A loop proline, lying beside strands that present leucine and isoleucine side chains, marks the site studied here on large ribosomal subunit protein bL21. The binder is an antibody Fv.

Target sequence: MSKYAIIQLQGKQLRVSENDKVIVDRVETEPGKILEVSEVLLVVDGDQRQIGQPLVAGAKVSLKVESHGQGEKLRVFKYKSKSRYRRTQGHRQQQSTLTVAKIAA

Starting design: VH: EVQLVESGAEVKKPGSSVKVSCKASGYNFNDYIMHWVRQAPGQGLEWMGGIIPMADAAYYAQKFQGRVTITADESTSTAYMELSSLRSEDTAVYYCARRNFLRRSPDDVWGQGTTVTVSS VL: QSALTQPASVSGSLGQSVTISCTGTSSDFGKYYYVSWYQQHPGKAPNLMIYETTRASGVSNRFSGSKSGNTASLTISGLQAEDEADYYCSSSAALTMGVFGGGTKLTVL

Computed backbone of the complex, before any changes:
């Protein structure tokens, strides 16, 4: 696994290699379909490195959407500064599971 | 609290090298790019290069190619910048800066600066 | 790759507004290039104020940024004495801090 890319997705940088599974905030793409990411910042292939200035031209990363679901329950704090009391709400983070299908550079 | 703490001031002779360190805390060192920017006395800001720690991928502004080496030690969350073949024109304050390049909420954090004086 | 052009100095009176310009080429302001504004007080590191049109965390809404064609602008309203500083624009891609303008000294009268 000497080939990988750094992509920008959902405001985060992700290092991805082909066949990796990643869990991200829910995407709109349906399960079984491909989400193509063109915001590729870096591609490393053995000794070759393509550094984006601004992006790696022509590079794409294909992410297969496996499923959508909910993650673990999160505590959401609601802070009222004048009252100094705390109140928590249950919230489940909406997520998608993706497989890195292809890094094309 | 995100902090970048740089090594102390240096006085160097022409022809020597300097290596400045930048220790990061308060965030995941591998999730961000570390940049180096210098500022000569009374002058503006000049980007020198950067490093992506998780990829061990350093890259440089064309002006500094061949004279600067940027490295990172993930285990200590520390970045380094080494500038060789020093000249009097290299007298400057050297800043490290962590840059989040997220489009929604970019968030720069700068070190305090390291003064490097090159004099004979 | 050329530096961005800023006026060397601007001034304004307490409570008034000033605008600092930053001009580059079309390649400096291309699709994947982002303009930033930094404030620097004497002896201090630069501090990010504006990224494109978004204020950095903790920055007063008196600071606003805009861009039109090849010119970006920083507007500071309700000038305060503490606003007296050097201001730098930059144009950067994701992996760079790019090029900086020459800086503008703001004097508050």
């Amino acid at each position: 696994m000497s080939k990988y890319a750094i992509i920008q997705l959902q405001g985060k940088q992700l290092r991805v290699s082909e066949n990796d599974k990643v869990i991200v905030d829910r995407v709109e793409t349906e399960p079984g379909k491909i989400l193509e990411v063109s915001e590729v910042l870096l591609v490393v292939d053995g000794d070759q490195r393509q550094i984006g200035q601004p992006l790696v031209a022509g590079a794409k990363v294909s992410l297969k959407v496996e499923s959508h679901g909910q993650g673990e329950k999160l505590r959401v704090f609601k802070y009222k500064s004048k009252s100094r009391y705390r109140r928590t709400q249950g919230h489940r983070q909406q997520q998608s599971t993706l497989t890195v299908a292809k890094i094309a550079a | 609290e995100v902090q970048l703490v740089e090594s102390g001031a240096e006085v160097k002779k022409p022809g020597s090298s300097v290596k400045v360190s930048c220790k990061a805390s308060g965030y995941n060192f591998n999730d961000y790019i570390m940049h180096w920017v210098r500022q000569a006395p009374g002058q503006g800001l000049e980007w020198m290069g950067g490093i992506i720690p998780m990829a061990d991928a350093a890259y440089y502004a064309q002006k500094f190619q061949g004279r600067v080496t940027i490295t990172a030690d993930e285990s200590t969350s520390t970045a380094y910048m080494e500038l060789s073949s020093l000249r009097s024109e290299d007298t400057a304050v050297y800043y490290c800066a962590r840059r989040n390049f997220l489009r929604r909420s970019p968030d720069d954090v700068w070190g305090q600066g390291t003064t490097v004086t090159v004099s004979s | 790759q050329s530096a961005l052009t800023q006026p060397a100095s601007v001034s304004g009176s307490l409570g008034q507004s000033v605008t600092i310009s930053c001009t580059g080429t079309s390649s400096d302001f291309g699709k994947y290039y982002y303009v930033s504004w930094y404030q620097q007080h004497p002896g201090k590191a630069p501090n990010l104020m504006i990224y494109e049109t978004t204020r950095a965390s903790g920055v007063s809404n008196r600071f606003s940024g805009s861009k039109s064609g090849n010119t970006a602008s920083l507007t500071i309203s309700g000038l305060q004495a503490e606003d007296e500083a050097d201001y730098y624009c930059s144009s950067s891609a994701a992996l760079t801090m790019g090029v900086f303008g020459g800086g503008t000294k703001l004097t508050v009268l």

All structures and outcomes come from computed models of the complex, not from measurement. Numbering is sequential along each chain; binder residues are labelled VH or VL, and unlabelled residues belong to the target.

The starting design is the first reference, and a candidate replaces the reference only by outranking it. Initially, the VL loops cover the proline, Pro54, along with Leu55, Leu41 and Ile51, while the VH loops reach Gln13, Arg15, Leu41, Arg49 and Ile51.

## Candidate 1

With VL p.Leu95Asn, the binder's predicted hold on the target loosens. The CDR-L3 leucine rests against Leu41 and Ile51, whereas the mutant has no reliable pose. A polar amide probably suits this hydrophobic patch poorly.

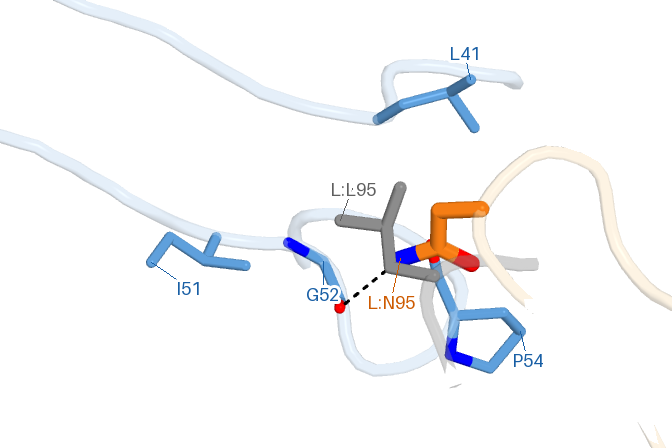
VL p.Leu95Asn, with the old side chain gray, the new one orange, and target residues including Leu41 and Ile51 blue. Here and below, any dashes link polar atoms that lie close in one sampled model; a bond that most other predictions lack is treated as absent in the text.

## Candidate 2

Modelled binding goes down with VL p.Tyr32Gly. The CDR-L1 tyrosine lies against Pro54 and Leu55, and without it the complex becomes uncertain. Aromatic rings stack well on proline, so glycine likely removes useful packing.

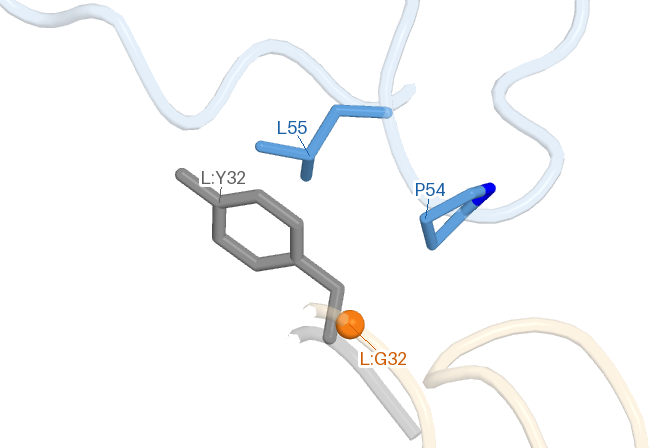
VL p.Tyr32Gly beside Pro54 and Leu55, overlaid on the reference pose.

## Candidate 3

Predicted binding after VL p.Tyr33His is on par with that of the reference, which is retained. Tyrosine only grazes Gln53 and Pro54; histidine settles against Pro54, suggesting that either ring is acceptable.

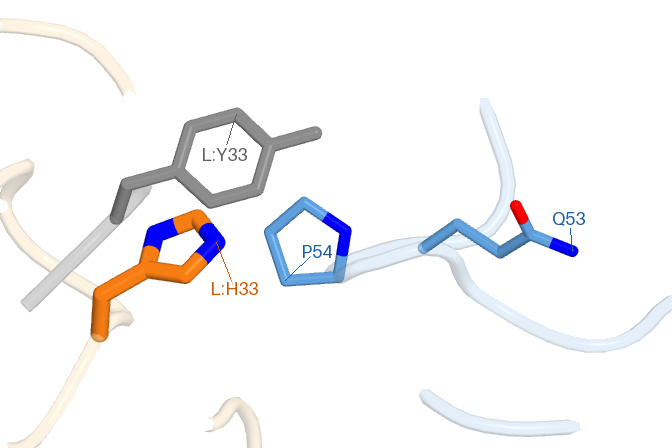
VL p.Tyr33His beside Gln53 and Pro54.

## Candidate 4

Once VH p.Ala55Ser is made, the computed interaction is roughly preserved, and the mutation is not kept. The CDR-H2 alanine brushes Tyr4, Ile6 and Arg49, while serine packs against Tyr4 and hydrogen-bonds to it. The pose also shifts and VL Leu95 loses Ile51, possibly cancelling the gain.

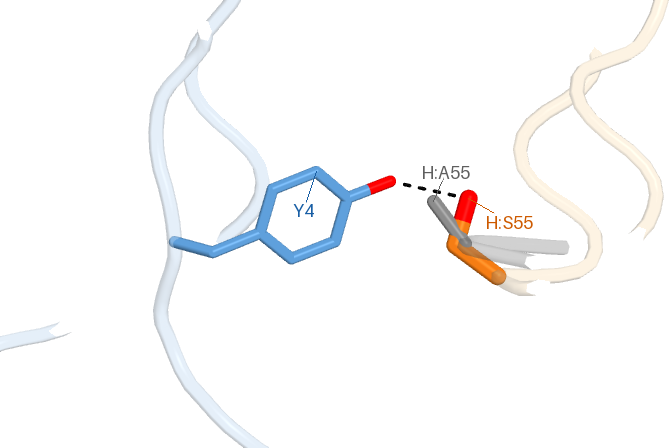
VH p.Ala55Ser beside Tyr4, with the old binder overlaid on the new pose.

## Candidate 5

Together, VH p.Asp56Trp, VH p.Arg104Tyr and VL p.Leu95Val weaken predicted binding. In the reference, VH Asp56 makes a backbone hydrogen bond to Arg49, VH Arg104 has no stable partner, and VL Leu95 covers Leu41 and Ile51. The mutant cannot be placed reliably, and no single mutation can be blamed.

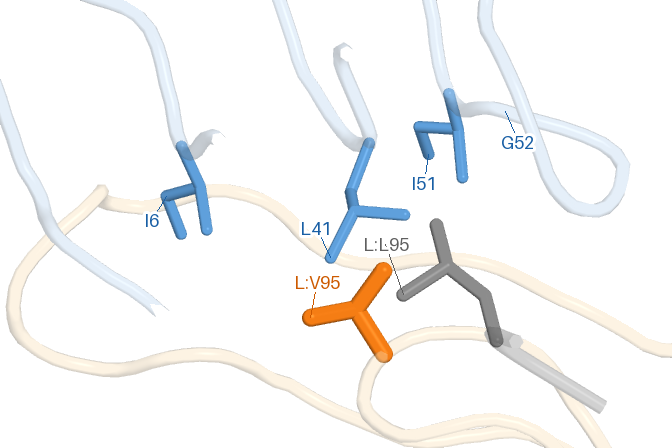
VL p.Leu95Val near Ile6, Leu41 and Ile51.

## Candidate 6

With VL p.Leu95Asp, the modelled grip on the target loosens. Packing against Leu41 and Ile51 gives way to an uncertain arrangement, plausibly because burying a charge against hydrocarbon side chains is costly.

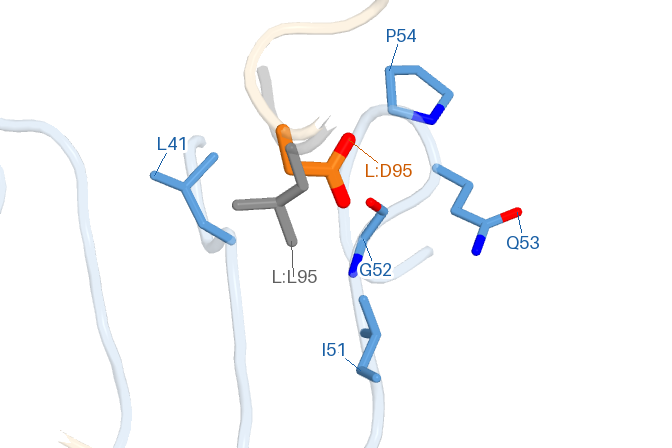
VL p.Leu95Asp near Leu41 and Ile51, overlaid on the reference pose.

## Candidate 7

Expected binding falls with VL p.Tyr33Leu. The tyrosine's contact with Gln53 and Pro54 is marginal, yet its replacement leaves no dependable pose. Since histidine is tolerated, a flat ring may matter more than hydrophobicity.

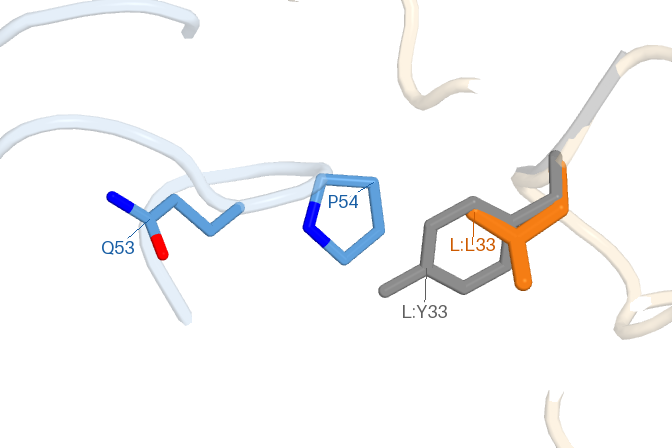
VL p.Tyr33Leu beside Gln53 and Pro54, overlaid on the reference pose.

## Candidate 8

Computed binding after VL p.Tyr33Val is worse than that of the reference. Short, branched valine also removes the ring beside Gln53 and Pro54, and the binder's position is again unresolved, consistent with an aromatic preference.

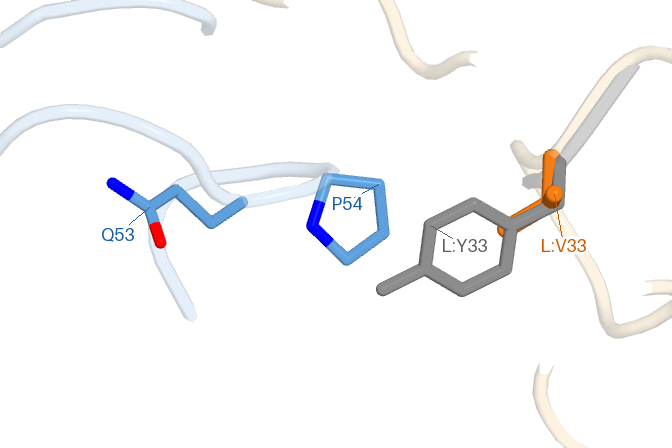
VL p.Tyr33Val beside Gln53 and Pro54, overlaid on the reference pose.

## Candidate 9

Once VH p.Ile33His is made, the predicted interaction is undermined. This CDR-H1 isoleucine has no persistent target contact and the mutant has no trustworthy pose, so contacts do not explain the loss.

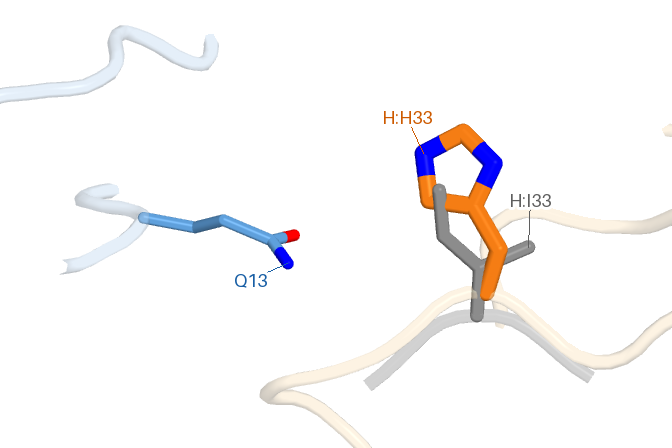
VH p.Ile33His near Gln13, overlaid on the reference pose.

## Candidate 10

Combining VH p.Ala55Val, VH p.Leu102His and VL p.Leu95Val weakens modelled binding. Beforehand, VH Ala55 skims Tyr4, Ile6 and Arg49, and VH Leu102 skims Gln8 and Gly11; the new contacts are uncertain. Shortening VL Leu95 over Leu41 and Ile51 may contribute, but that change is not isolated.

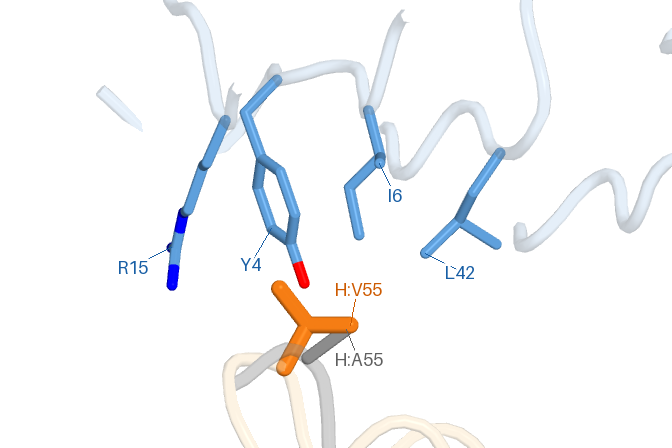
VH p.Ala55Val near Tyr4, Ile6, Arg15 and Leu42, overlaid on the reference pose.

## Candidate 11

With VH p.Asp56Gln, VH p.Arg104Thr and VL p.Leu95Gln, the predicted hold slackens. The mutations alter Arg49's backbone-bonding partner, a residue without steady contacts, and the leucine on Leu41 and Ile51, respectively. No clear pose emerges. Polarity on the hydrophobic patch is a plausible cause, though the effects cannot be separated.

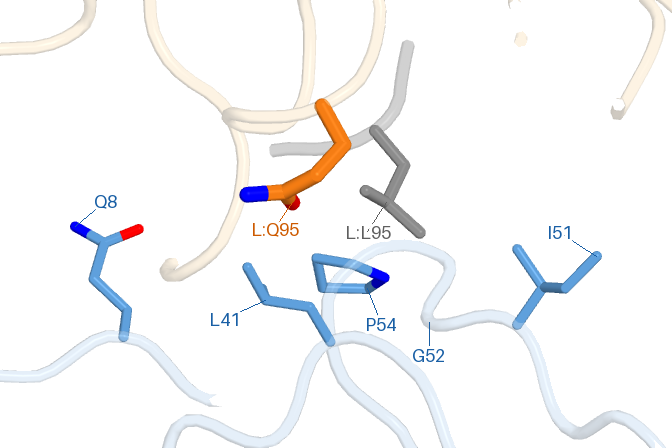
VL p.Leu95Gln near Gln8, Leu41 and Ile51, overlaid on the reference pose.

## Candidate 12

Computed binding goes up with VL p.Ser92Gly, and this candidate becomes the reference. Neither residue steadily contacts the target, but VL Ala94 now packs against Leu41 while VL Leu95 releases Ile51. Glycine's backbone freedom may let CDR-L3 settle more favorably.

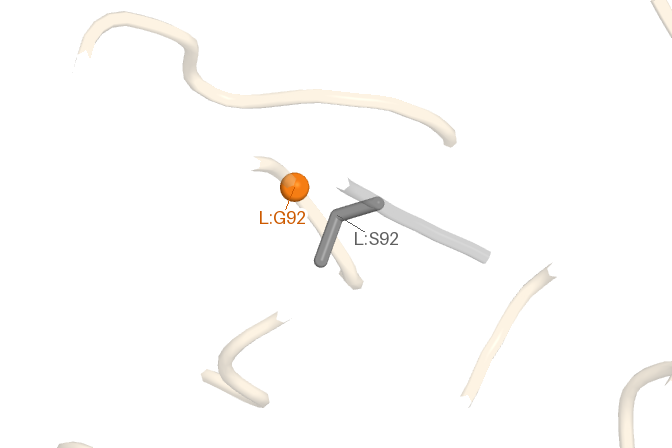
VL p.Ser92Gly, with no target residue close enough to draw.

## Candidate 13

Predicted binding after VL p.Leu95Tyr is far worse than that of the reference. The leucine still lies on Leu41, whereas the tyrosine mutant has no well-defined placement. Its hydroxyl-bearing ring may be too bulky or too polar here.

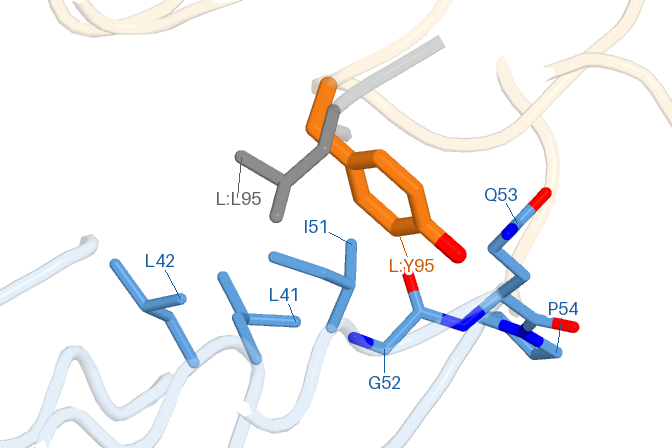
VL p.Leu95Tyr near Leu41, Leu42 and Ile51, overlaid on the reference pose.

## Candidate 14

Once VH p.Met54Lys is made, the modelled interaction is severely undermined. The CDR-H2 methionine packs along Arg15, and lysine leaves the pose in doubt. Repulsion between two positive side chains is a likely reason.

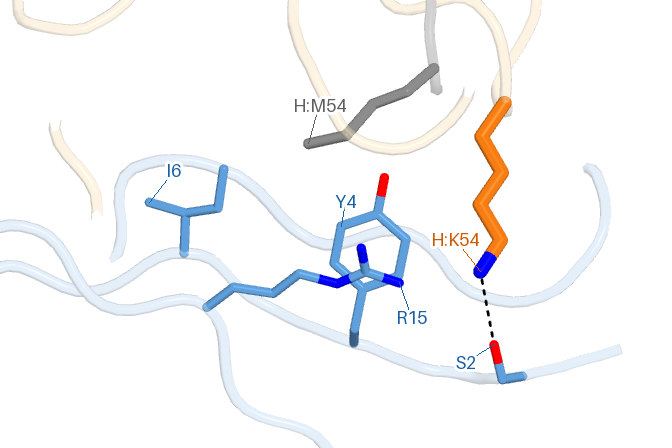
VH p.Met54Lys near Tyr4, Ile6 and Arg15.

## Candidate 15

VH p.Arg103Lys improves predicted binding and joins VL p.Ser92Gly in the reference. The CDR-H3 arginine grazes Gln13, while lysine makes no lasting contact. Neighboring VH Leu102 gains packing against Ile6, suggesting an indirect benefit through loop adjustment.

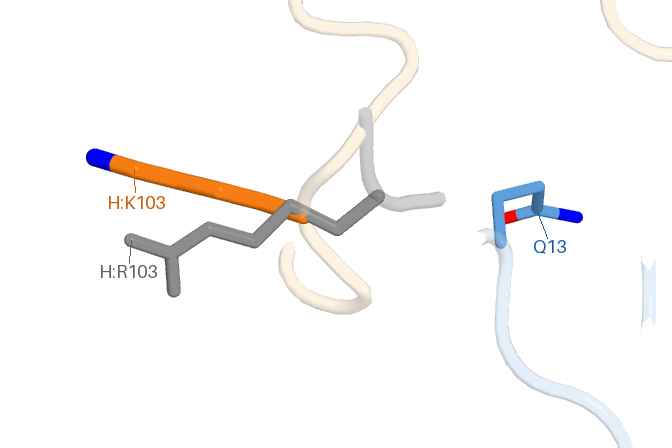
VH p.Arg103Lys near Gln13.

## Candidate 16

With VH p.Met54Ile, the computed hold loosens. In the current reference methionine only lightly touches Tyr4 and Arg15, as does isoleucine, so contacts leave the difference unexplained. Taken with the lysine result, this may reflect a preference for an uncharged, unbranched side chain.

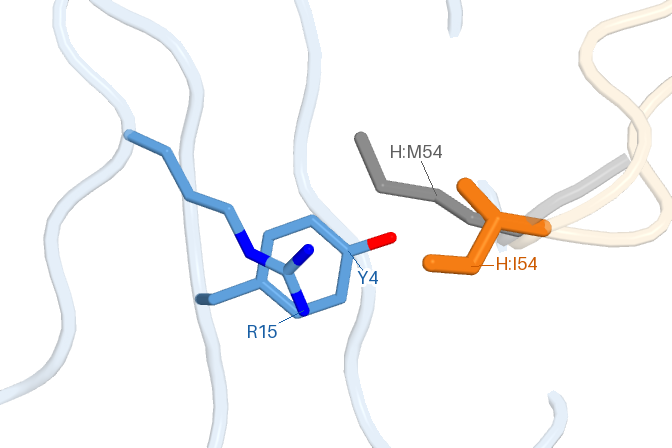
VH p.Met54Ile beside Tyr4 and Arg15.

## Candidate 17

Predicted binding rises with VH p.Ala57Val, VH p.Arg99Gly and VL p.Ala94Val, and all are kept. VH Val57 retains alanine's packing against Arg49 and Ile51, VL Val94 reaches Gln13 as well as Leu41, and VH position 99 has no stable contact before or after.

Elsewhere, VH Met54 gains packing against Tyr4, VH Tyr59 against Gln53, and VH Arg104 forms a hydrogen bond to Gln13. Glu39 loses its salt bridge with VL Lys31 and its hydrogen bond with VL Tyr32. The valines may fill the interface better, but no mutation can be credited alone.

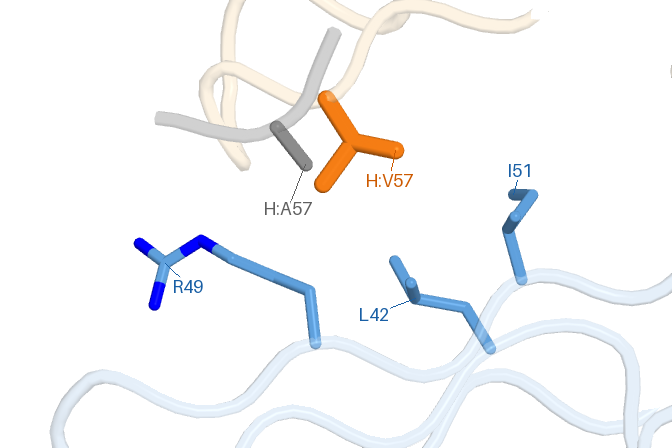
VH p.Ala57Val near Leu42, Arg49 and Ile51.

## Final design and target preferences

Candidate 17 is the best design overall, carrying VH p.Ala57Val, p.Arg99Gly and p.Arg103Lys with VL p.Ser92Gly and p.Ala94Val. Its predicted binding is far better than that of the starting design, although the interface is modelled with only moderate confidence.

Final sequence: VH: EVQLVESGAEVKKPGSSVKVSCKASGYNFNDYIMHWVRQAPGQGLEWMGGIIPMADVAYYAQKFQGRVTITADESTSTAYMELSSLRSEDTAVYYCARGNFLKRSPDDVWGQGTTVTVSS VL: QSALTQPASVSGSLGQSVTISCTGTSSDFGKYYYVSWYQQHPGKAPNLMIYETTRASGVSNRFSGSKSGNTASLTISGLQAEDEADYYCSSGAVLTMGVFGGGTKLTVL

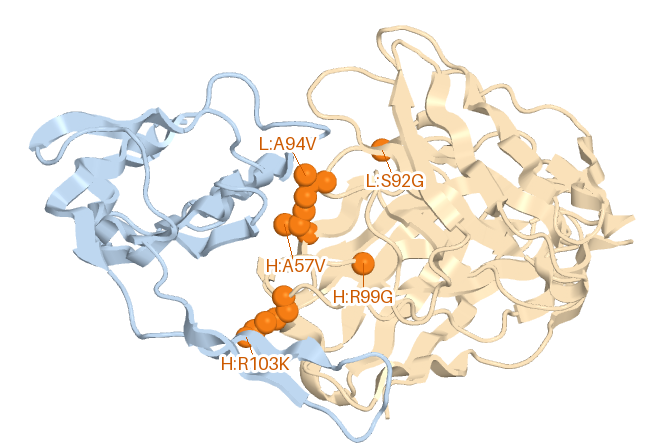
The final complex, with the target pale blue, the binder pale orange and side chains that differ from the start as orange spheres.

The predictions favor aliphatic side chains over the target's strands: VL Leu95 on Leu41 and Ile51, VL Val94 on Gln13 and Leu41, VH Val57 on Arg49 and Ile51, and flexible VH Met54 on Tyr4 and Arg15. Hydrophobic VH Phe101 and VH Leu102 cover Ile6. Around the proline loop they favor rings, with VL Tyr32 and VL Tyr33 on Pro54 and VH Tyr59 spanning Ile51 and Gln53. Hydrogen bonds from VL Tyr34 to Gln8, VH Arg104 to Gln13 and VH Ala55 to Arg49, the last through backbone, supplement this packing. Glycine at VL 92 and lysine at VH 103 appear to help indirectly, by positioning neighbors.

The predictions disfavor polar, charged or bulky aromatic replacements at VL 95, loss of the ring at VL 32 or VL 33, lysine or isoleucine at VH 54, and histidine at VH 33.